Student: The target is orotate phosphoribosyltransferase from a Bdellovibrionales bacterium.

Target sequence: MNSDIREIFEKITEYYDVPLRLSSRCEAKVYYRVEDLTSDDIDVCSEYIAERITNVCQPSLPEVLINLHGNFTGLAATLARELAPRGESLEVVSLEQIEAGNGIATRLKGANVVLVNDVITTARSCLEAHTKTTLMGASVLCWAALIDRTFGPGPVPVVASFTGAPINLLEEIP

Starting minibinder sequence: MSRERRKLVRKAFKILKARFPGMPDNYIYDAIEIYMEAADDPDDFVKVVAYLTEIFRRYRRRR

A model of the two together, with the target as the first chain:
């Protein structure tokens, strides 16, 4: 992780004396205000992430980016431009579009995909998207995010610009 | 969740945890649940285990 990226995330880090509920499934004492990142910050992070995606995915090339529900920083669009070999943009589709069943599933069959989110915490949304797209015939190469807050390894590499403080899982297993 | 499905989940978890001991328990349980929600034949124990073993194969190799 380079020093510019470290400084970007240090400026948006908030510390709390008591845990904050981040979702129904997790809490943490550290919050990252990704909504405060500027477009220049996203460009810096995206350049780093794109280089890492290329290295992790060799010899495979990403063909489609899946923009997970709730991604609002513009990361997926920026990565799509940076990963395209001739300055064209890779296709970006949302999980909602895939679930709508309007022919996107046919395009995913045989495609190399990368899942994109702003922050990965419990990894539940990534696991859902990974499973759904794999059942449609896609090959998920990696998960990409601004911040990786996962507790442990998943089914593919996680490529992030920043490794955040881990979260505490809230008990939900029956 | 039915008694039969809970038994299938526990059996699948034991096999998958043995195959992927470094994977967090909640990831394995979540993956089983997600597959069962998405698949055409969610009660086929052989398919659940085979699919998740394949999807997780990159994890075992550590890249």
């Amino acid at each position: 992780m380079n020093s510019d990226i470290r400084e970007i995330f240090e400026k948006i880090t908030e510390y709390y004396d008591v845990p904050l509920r981040l979702s129904s499934r997790c809490e943490a004492k550290v919050y990252y205000r990704v909504e405060d990142l500027t477009s220049d910050d996203i460009d810096v992070c995206s350049e780093y992430i794109a280089e890492r995606i290329t290295n992790v995915c060799q010899p495979s090339l990403p063909e489609v980016l899946i923009n997970l529900h709730g991604n609002f920083t513009g990361l997926a669009a920026t990565l799509a431009r940076e990963l395209a070999p001739r300055g064209e943009s890779l296709e970006v589709v949302s999980l909602e579009q895939i679930e709508a069943g309007n022919g996107i599933a046919t395009r995913l069959k045989g495609a190399n995909v990368v899942l994109v989110n702003d922050v990965i915490t419990t990894a539940r949304s990534c696991l859902e998207a990974h499973t759904k797209t794999t059942l449609m015939g896609a090959s998920v190469l990696c998960w990409a995010a601004l911040i990786d807050r996962t507790f442990g390894p998943g089914p593919v590499p996680v490529v992030a610009s920043f490794t955040g403080a881990p979260i505490n899982l809230l008990e939900e297993i029956p | 969740m039915s008694r039969e499905r809970r038994k299938l989940v526990r059996k699948a978890f034991k096999i998958l945890k043995a195959r992927f001991p470094g994977m967090p328990d909640n990831y394995i349980y979540d993956a089983i649940e997600i597959y069962m929600e998405a698949a055409d034949d969610p009660d086929d124990f052989v398919k659940v285990v085979a699919y998740l073993t394949e999807i997780f194969r990159r994890y075992r190799r550590r890249r």

Tutor: The structures and effects we discuss are computed predictions, not measurements, and real binding may differ.

Student: Would the binder mutation Y27H leave binding unaffected?

Tutor: No, predicted binding drops. Position 27, in the binder's second helix, trades a large aromatic ring for a smaller, more polar one. Neither version has a reliable placement on the target, so contacts cannot explain the drop. The starting design remains the template, meaning the best design so far, on which each mutant is built.

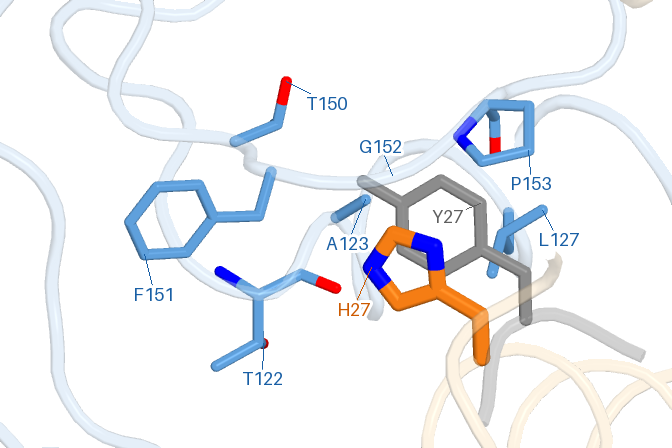
Binder mutation Y27H near target A123, L127 and F151, with the old side chain gray, the new one orange and target residues blue. Throughout, dashed lines are the polar contacts of just the one model drawn; the text follows the consensus of the predictions, so the two can differ.

Student: What does D30K do to binding?

Tutor: It weakens predicted binding. This reverses a charge on the same helix, from negative to positive. An acid may suit the position better, but with both poses uncertain I cannot name a partner for it.

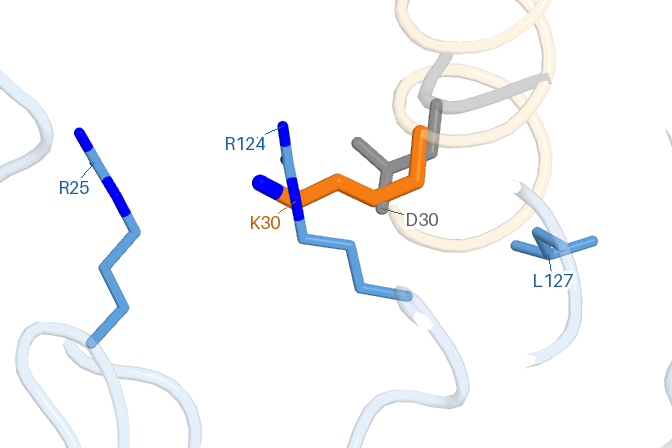
Binder mutation D30K with target R25, R124 and L127.

Student: Is the I34D mutant predicted to be the better binder?

Tutor: No, it is predicted to be worse. A hydrophobic side chain on the second helix becomes a short acid, which is costly to bury and poorly suited to a helix. Either could matter, though there is no dependable pose to check.

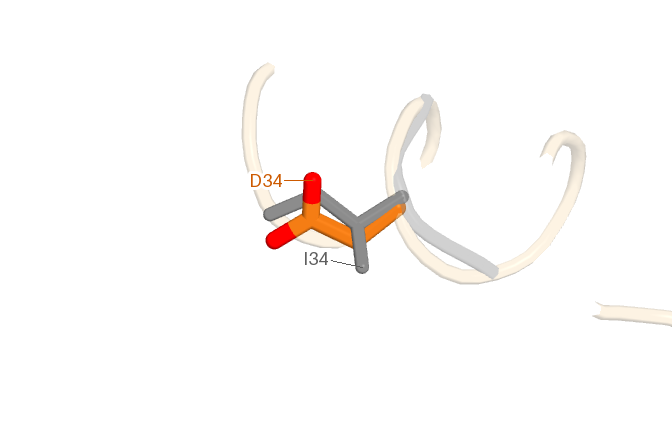
Binder mutation I34D, with the old binder laid onto the new pose and no target residue close enough to draw.

Student: Suppose I say Y29L would impair recognition of the target. True?

Tutor: Not true; predicted recognition stays about steady. Leucine replaces the ring and hydroxyl at this second-helix position with no clear gain or loss. The placement is still unresolved, and the template keeps Y29.

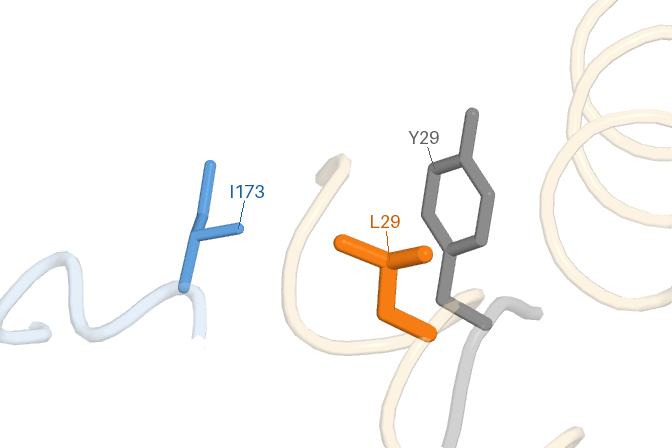
Binder mutation Y29L with target I173.

Student: Is it true that I34K would make no difference to binding?

Tutor: No, binding is expected to drop, again without a trustworthy pose. Both charges have now fared worse than isoleucine here, which suggests that the position prefers a nonpolar side chain.

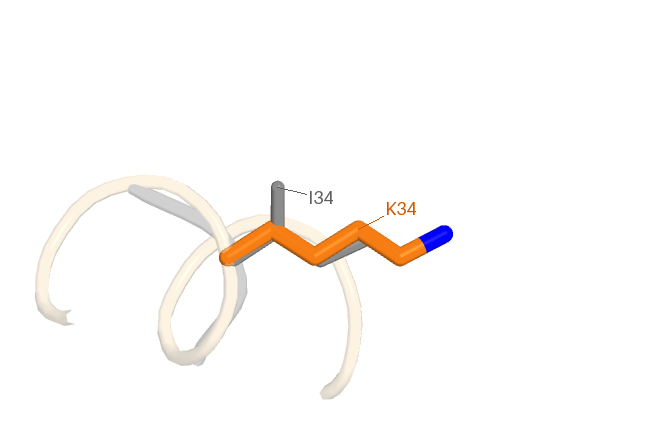
Binder mutation I34K, with the old binder laid onto the new pose and no target residue near enough to show.

Student: And what does I34M do?

Tutor: It weakens modelled binding. Methionine is nonpolar, so hydrophobicity alone seems insufficient. Isoleucine's compact, branched shape may count too, although the uncertain poses leave that a guess.

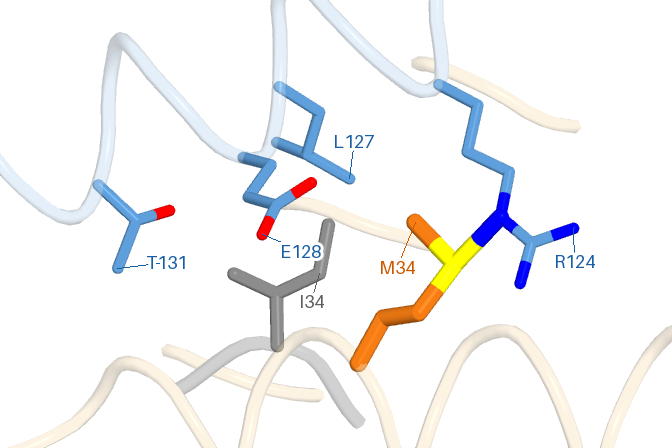
Binder mutation I34M with target R124, L127, E128 and T131.

Student: Is the mutant with both I34Y and Y35L predicted to bind better?

Tutor: No, worse is the prediction. The aromatic ring moves one place along the second helix, and the binder still finds no settled position. I cannot separate the two mutations, but no replacement for I34 so far has helped. The template is unchanged.

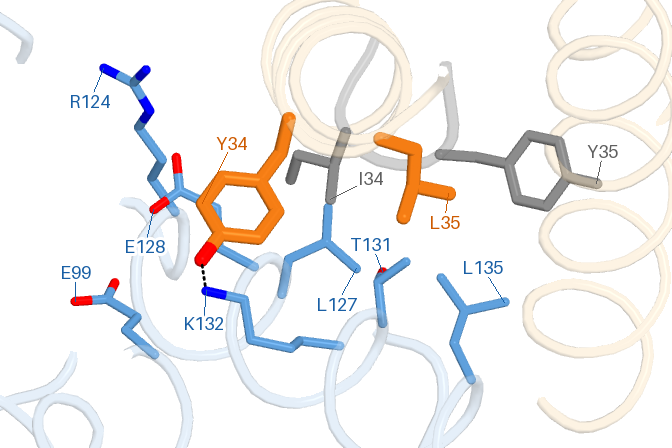
Binder mutations I34Y and Y35L with target residues including L127, T131, K132 and L135.

Student: My next claim is that R58N would impair recognition. True?

Tutor: Not true; predicted recognition improves greatly, and the binder now takes a well-defined pose. Position 58 lies in the loop after the third helix. The arginine had no reliable contacts to compare, and the asparagine only grazes target V140, P155 and V156, too little to explain such a gain. Perhaps removing a long, positive side chain lets the rest of the binder settle. This mutant becomes the template.

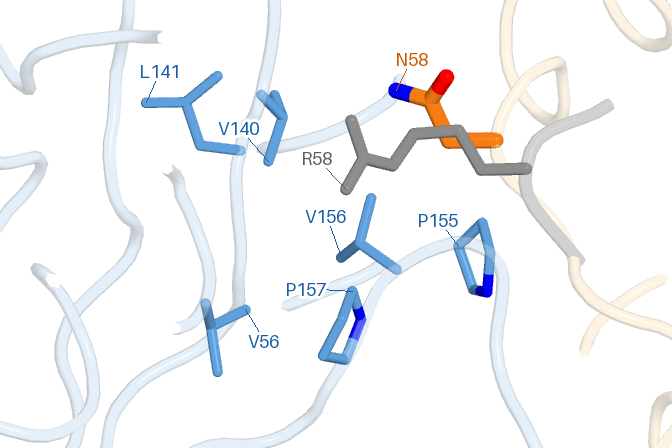
Binder mutation R58N with target residues including V140, P155 and V156.

Student: Would M23G together with Y27R leave binding unaffected?

Tutor: No, predicted binding falls sharply. In the template, M23, in the loop before the second helix, rests on target G154 and P155. Binder Y27 nestles against target A123, L127, W143 and G154. Glycine removes one side chain, arginine brings charge to a largely nonpolar patch, and the defined pose disappears. Either mutation could be responsible, or both.

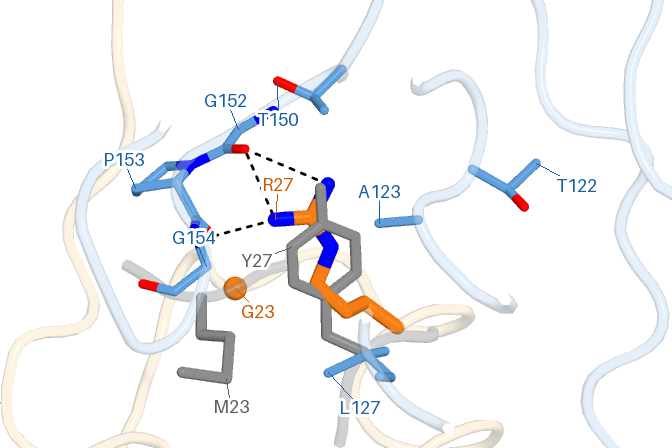
Binder mutations Y27R and M23G with target residues including A123, L127, P153 and G154.

Student: What does D30Q do to binding?

Tutor: It weakens predicted binding severely. The template's D30 forms salt bridges with target R25 and R124 and also lies against R124. Glutamine is polar but neutral, and with it the pose becomes unreliable. I infer that these arginines need a negative partner, which also fits the earlier result for D30K.

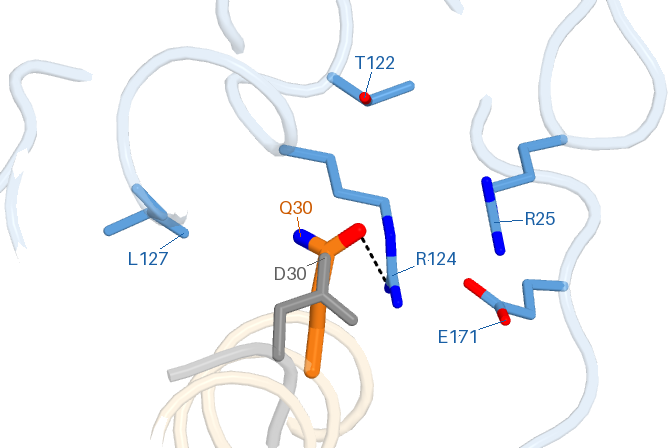
Binder mutation D30Q with target residues including R25, R124 and E171.

Student: Is the R63Q mutant predicted to be the better binder?

Tutor: No, it is predicted to be comparable. This is the binder's last residue, and neither arginine nor glutamine makes lasting contact with the target, which probably explains the indifference. The template keeps R63.

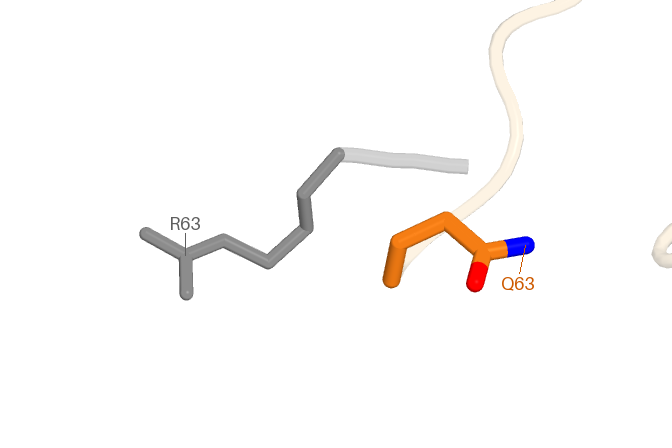
Binder mutation R63Q, with the old binder laid onto the new pose and no target residue within drawing range.

Student: Consider the statement that D30F with I55T would impair recognition. True?

Tutor: True, recognition is predicted to suffer, though a defined pose survives. Binder F30 leans on target R124 and L127 but cannot form the salt bridges. On the third helix, T55 keeps the backbone hydrogen bond to target H130 and the contact with T134, but loses I55's contact with T131.

Elsewhere, binder N58 gains hydrogen bonds to target S139 and the V140 backbone. Against that, binder N26 loses its hydrogen bond to the target's T122 backbone, I34 leaves target R124, and Y59 leaves target P153. The missing acid is a plausible cause, but I55T may share the blame.

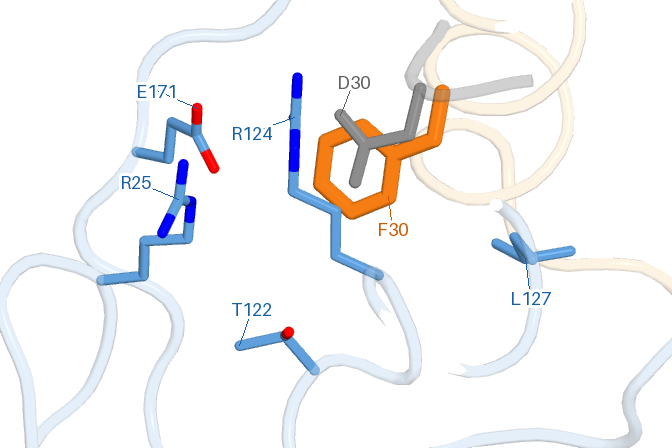
Binder mutation D30F with target residues including R25, R124 and L127.

Student: Is it true that P24T with Y27H would leave binding as it is?

Tutor: No, computed binding drops steeply, and the pose is no longer dependable. Binder P24 normally sits against target F151 and G152, and proline's rigidity may hold its loop in shape. Histidine probably covers the patch around target L127 and W143 less well than Y27 does. Y27H alone also did worse in the starting design, but the share of each mutation here is unknown.

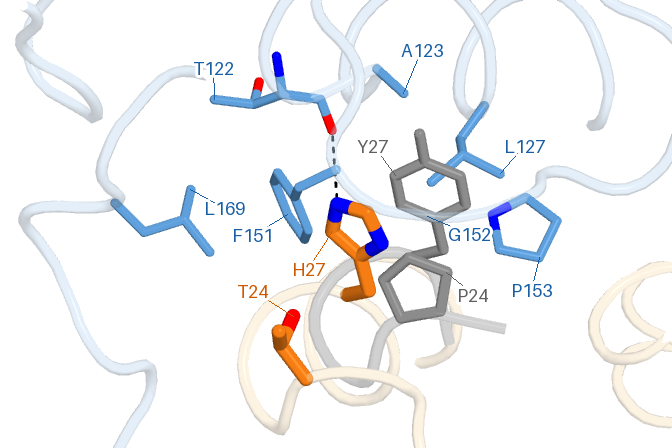
Binder mutations Y27H and P24T with target residues including A123, L127, F151 and G152.

Student: What does Y27H do when paired with Y29R?

Tutor: The pair weakens predicted binding greatly, leaving no clear pose. Besides Y27's nonpolar contacts, the template has Y29 lying against target P174, and aromatic rings pair well with proline. Arginine may be a poor substitute, but it is not tested alone. Every mutant lacking Y27 has done worse, which points to that tyrosine as an anchor.

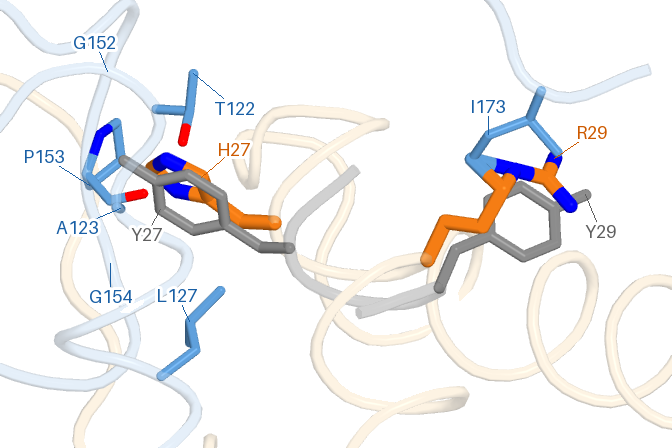
Binder mutations Y27H and Y29R with target residues including A123, L127, G154 and I173.

Student: Is the Y51F mutant predicted to bind better?

Tutor: Yes, it is predicted to be better. On the third helix, Y51 touches target L135, while F51 reaches both T134 and L135. Losing the hydroxyl probably lets the ring sit more snugly on this surface. Binder I55 also gains packing against target H130, and Y29 gains a hydrogen bond to the backbone of target P174. Binder D30 comes close to the like-charged target E171, but the balance is favorable, and Y51F joins R58N in the template.

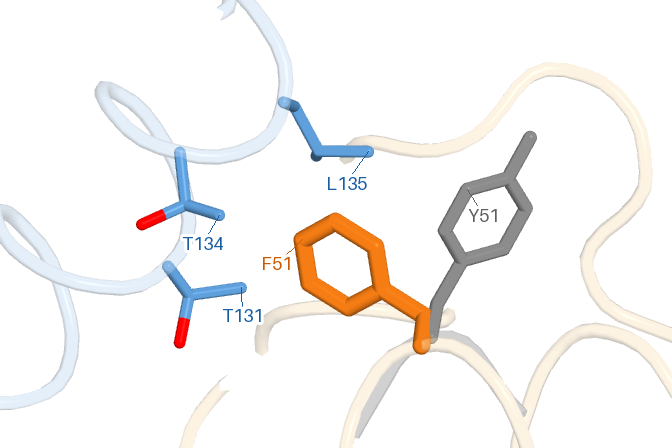
Binder mutation Y51F with target T131, T134 and L135.

Student: Would it be true to say that N26Y impairs recognition?

Tutor: True, modelled recognition is impaired. Near the start of the second helix, N26 hydrogen-bonds to the backbone of target T122 and touches target L169. Tyrosine keeps the L169 contact but loses the bond.

Its bulk also seems to shift the binder: M23 loses target P155, Y27 loses target W143, and Y35 moves from target L135 to T131. Binder E37 ends up near target E128, another acid. The template keeps N26.

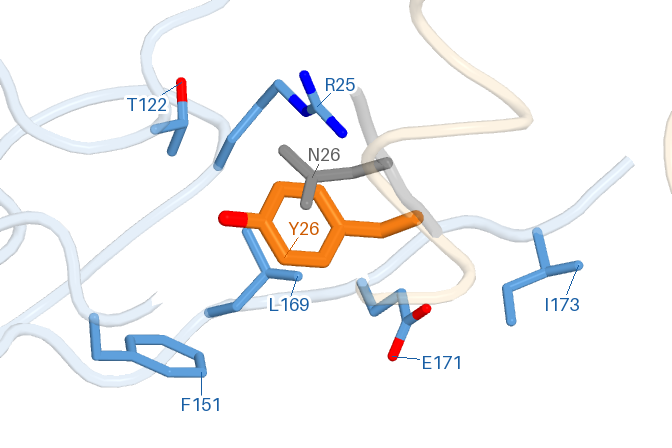
Binder mutation N26Y with target residues including T122, F151 and L169.

Student: Would A38I together with I55M leave binding unaffected?

Tutor: No, predicted binding rises. On the second helix, A38 only brushes target K132 and L135, whereas I38 packs against T131, K132 and L135, apparently filling spare room. On the third helix, M55 keeps I55's contacts with target H130 and T131 but gives up T134. The contacts make A38I the likelier source of the gain, though neither mutation is tested alone. Both enter the template.

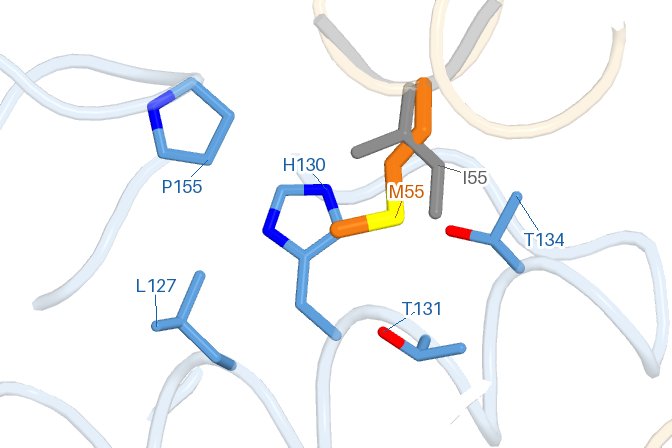
Binder mutation I55M with target residues including H130, T131 and T134.

Student: Which design is best overall?

Tutor: That last mutant, carrying A38I, Y51F, I55M and R58N. It is predicted to bind far better than the starting design, with a well-defined interface.

Final sequence: MSRERRKLVRKAFKILKARFPGMPDNYIYDAIEIYMEIADDPDDFVKVVAFLTEMFRNYRRRR

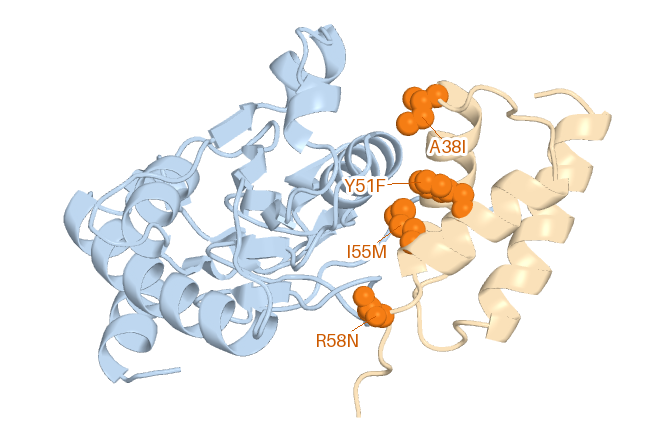
The whole final complex, with the target pale blue, the binder pale orange and side chains that differ from the start as orange spheres.

Student: So what does this target want from a binder?

Tutor: The predictions favor broad nonpolar packing held in register by polar contacts. Binder Y27 supplies a large aromatic ring for target A123, L127, W143 and G154. Binder I34, I38, F51 and M55 provide hydrophobic side chains along the target helix from R124 to L135, with phenylalanine preferred to tyrosine at 51. Binder M23, P24, F56, Y59 and R62 cover the target loop from F151 to P155, and Y29 meets target I173 and P174, though their individual importance is less certain.

For polar contacts, the predictions favor an acid at binder position 30, facing target R25 and R124, with binder E33 also pairing with R124. They also favor a small hydrogen-bonding residue at 26, as with asparagine reaching the target's T122 backbone. At 58, asparagine does far better than arginine despite little direct contact.

They argue against removing the negative charge at 30, replacing Y27 with histidine or arginine, putting a bulky ring at 26, and exchanging I34, even for methionine.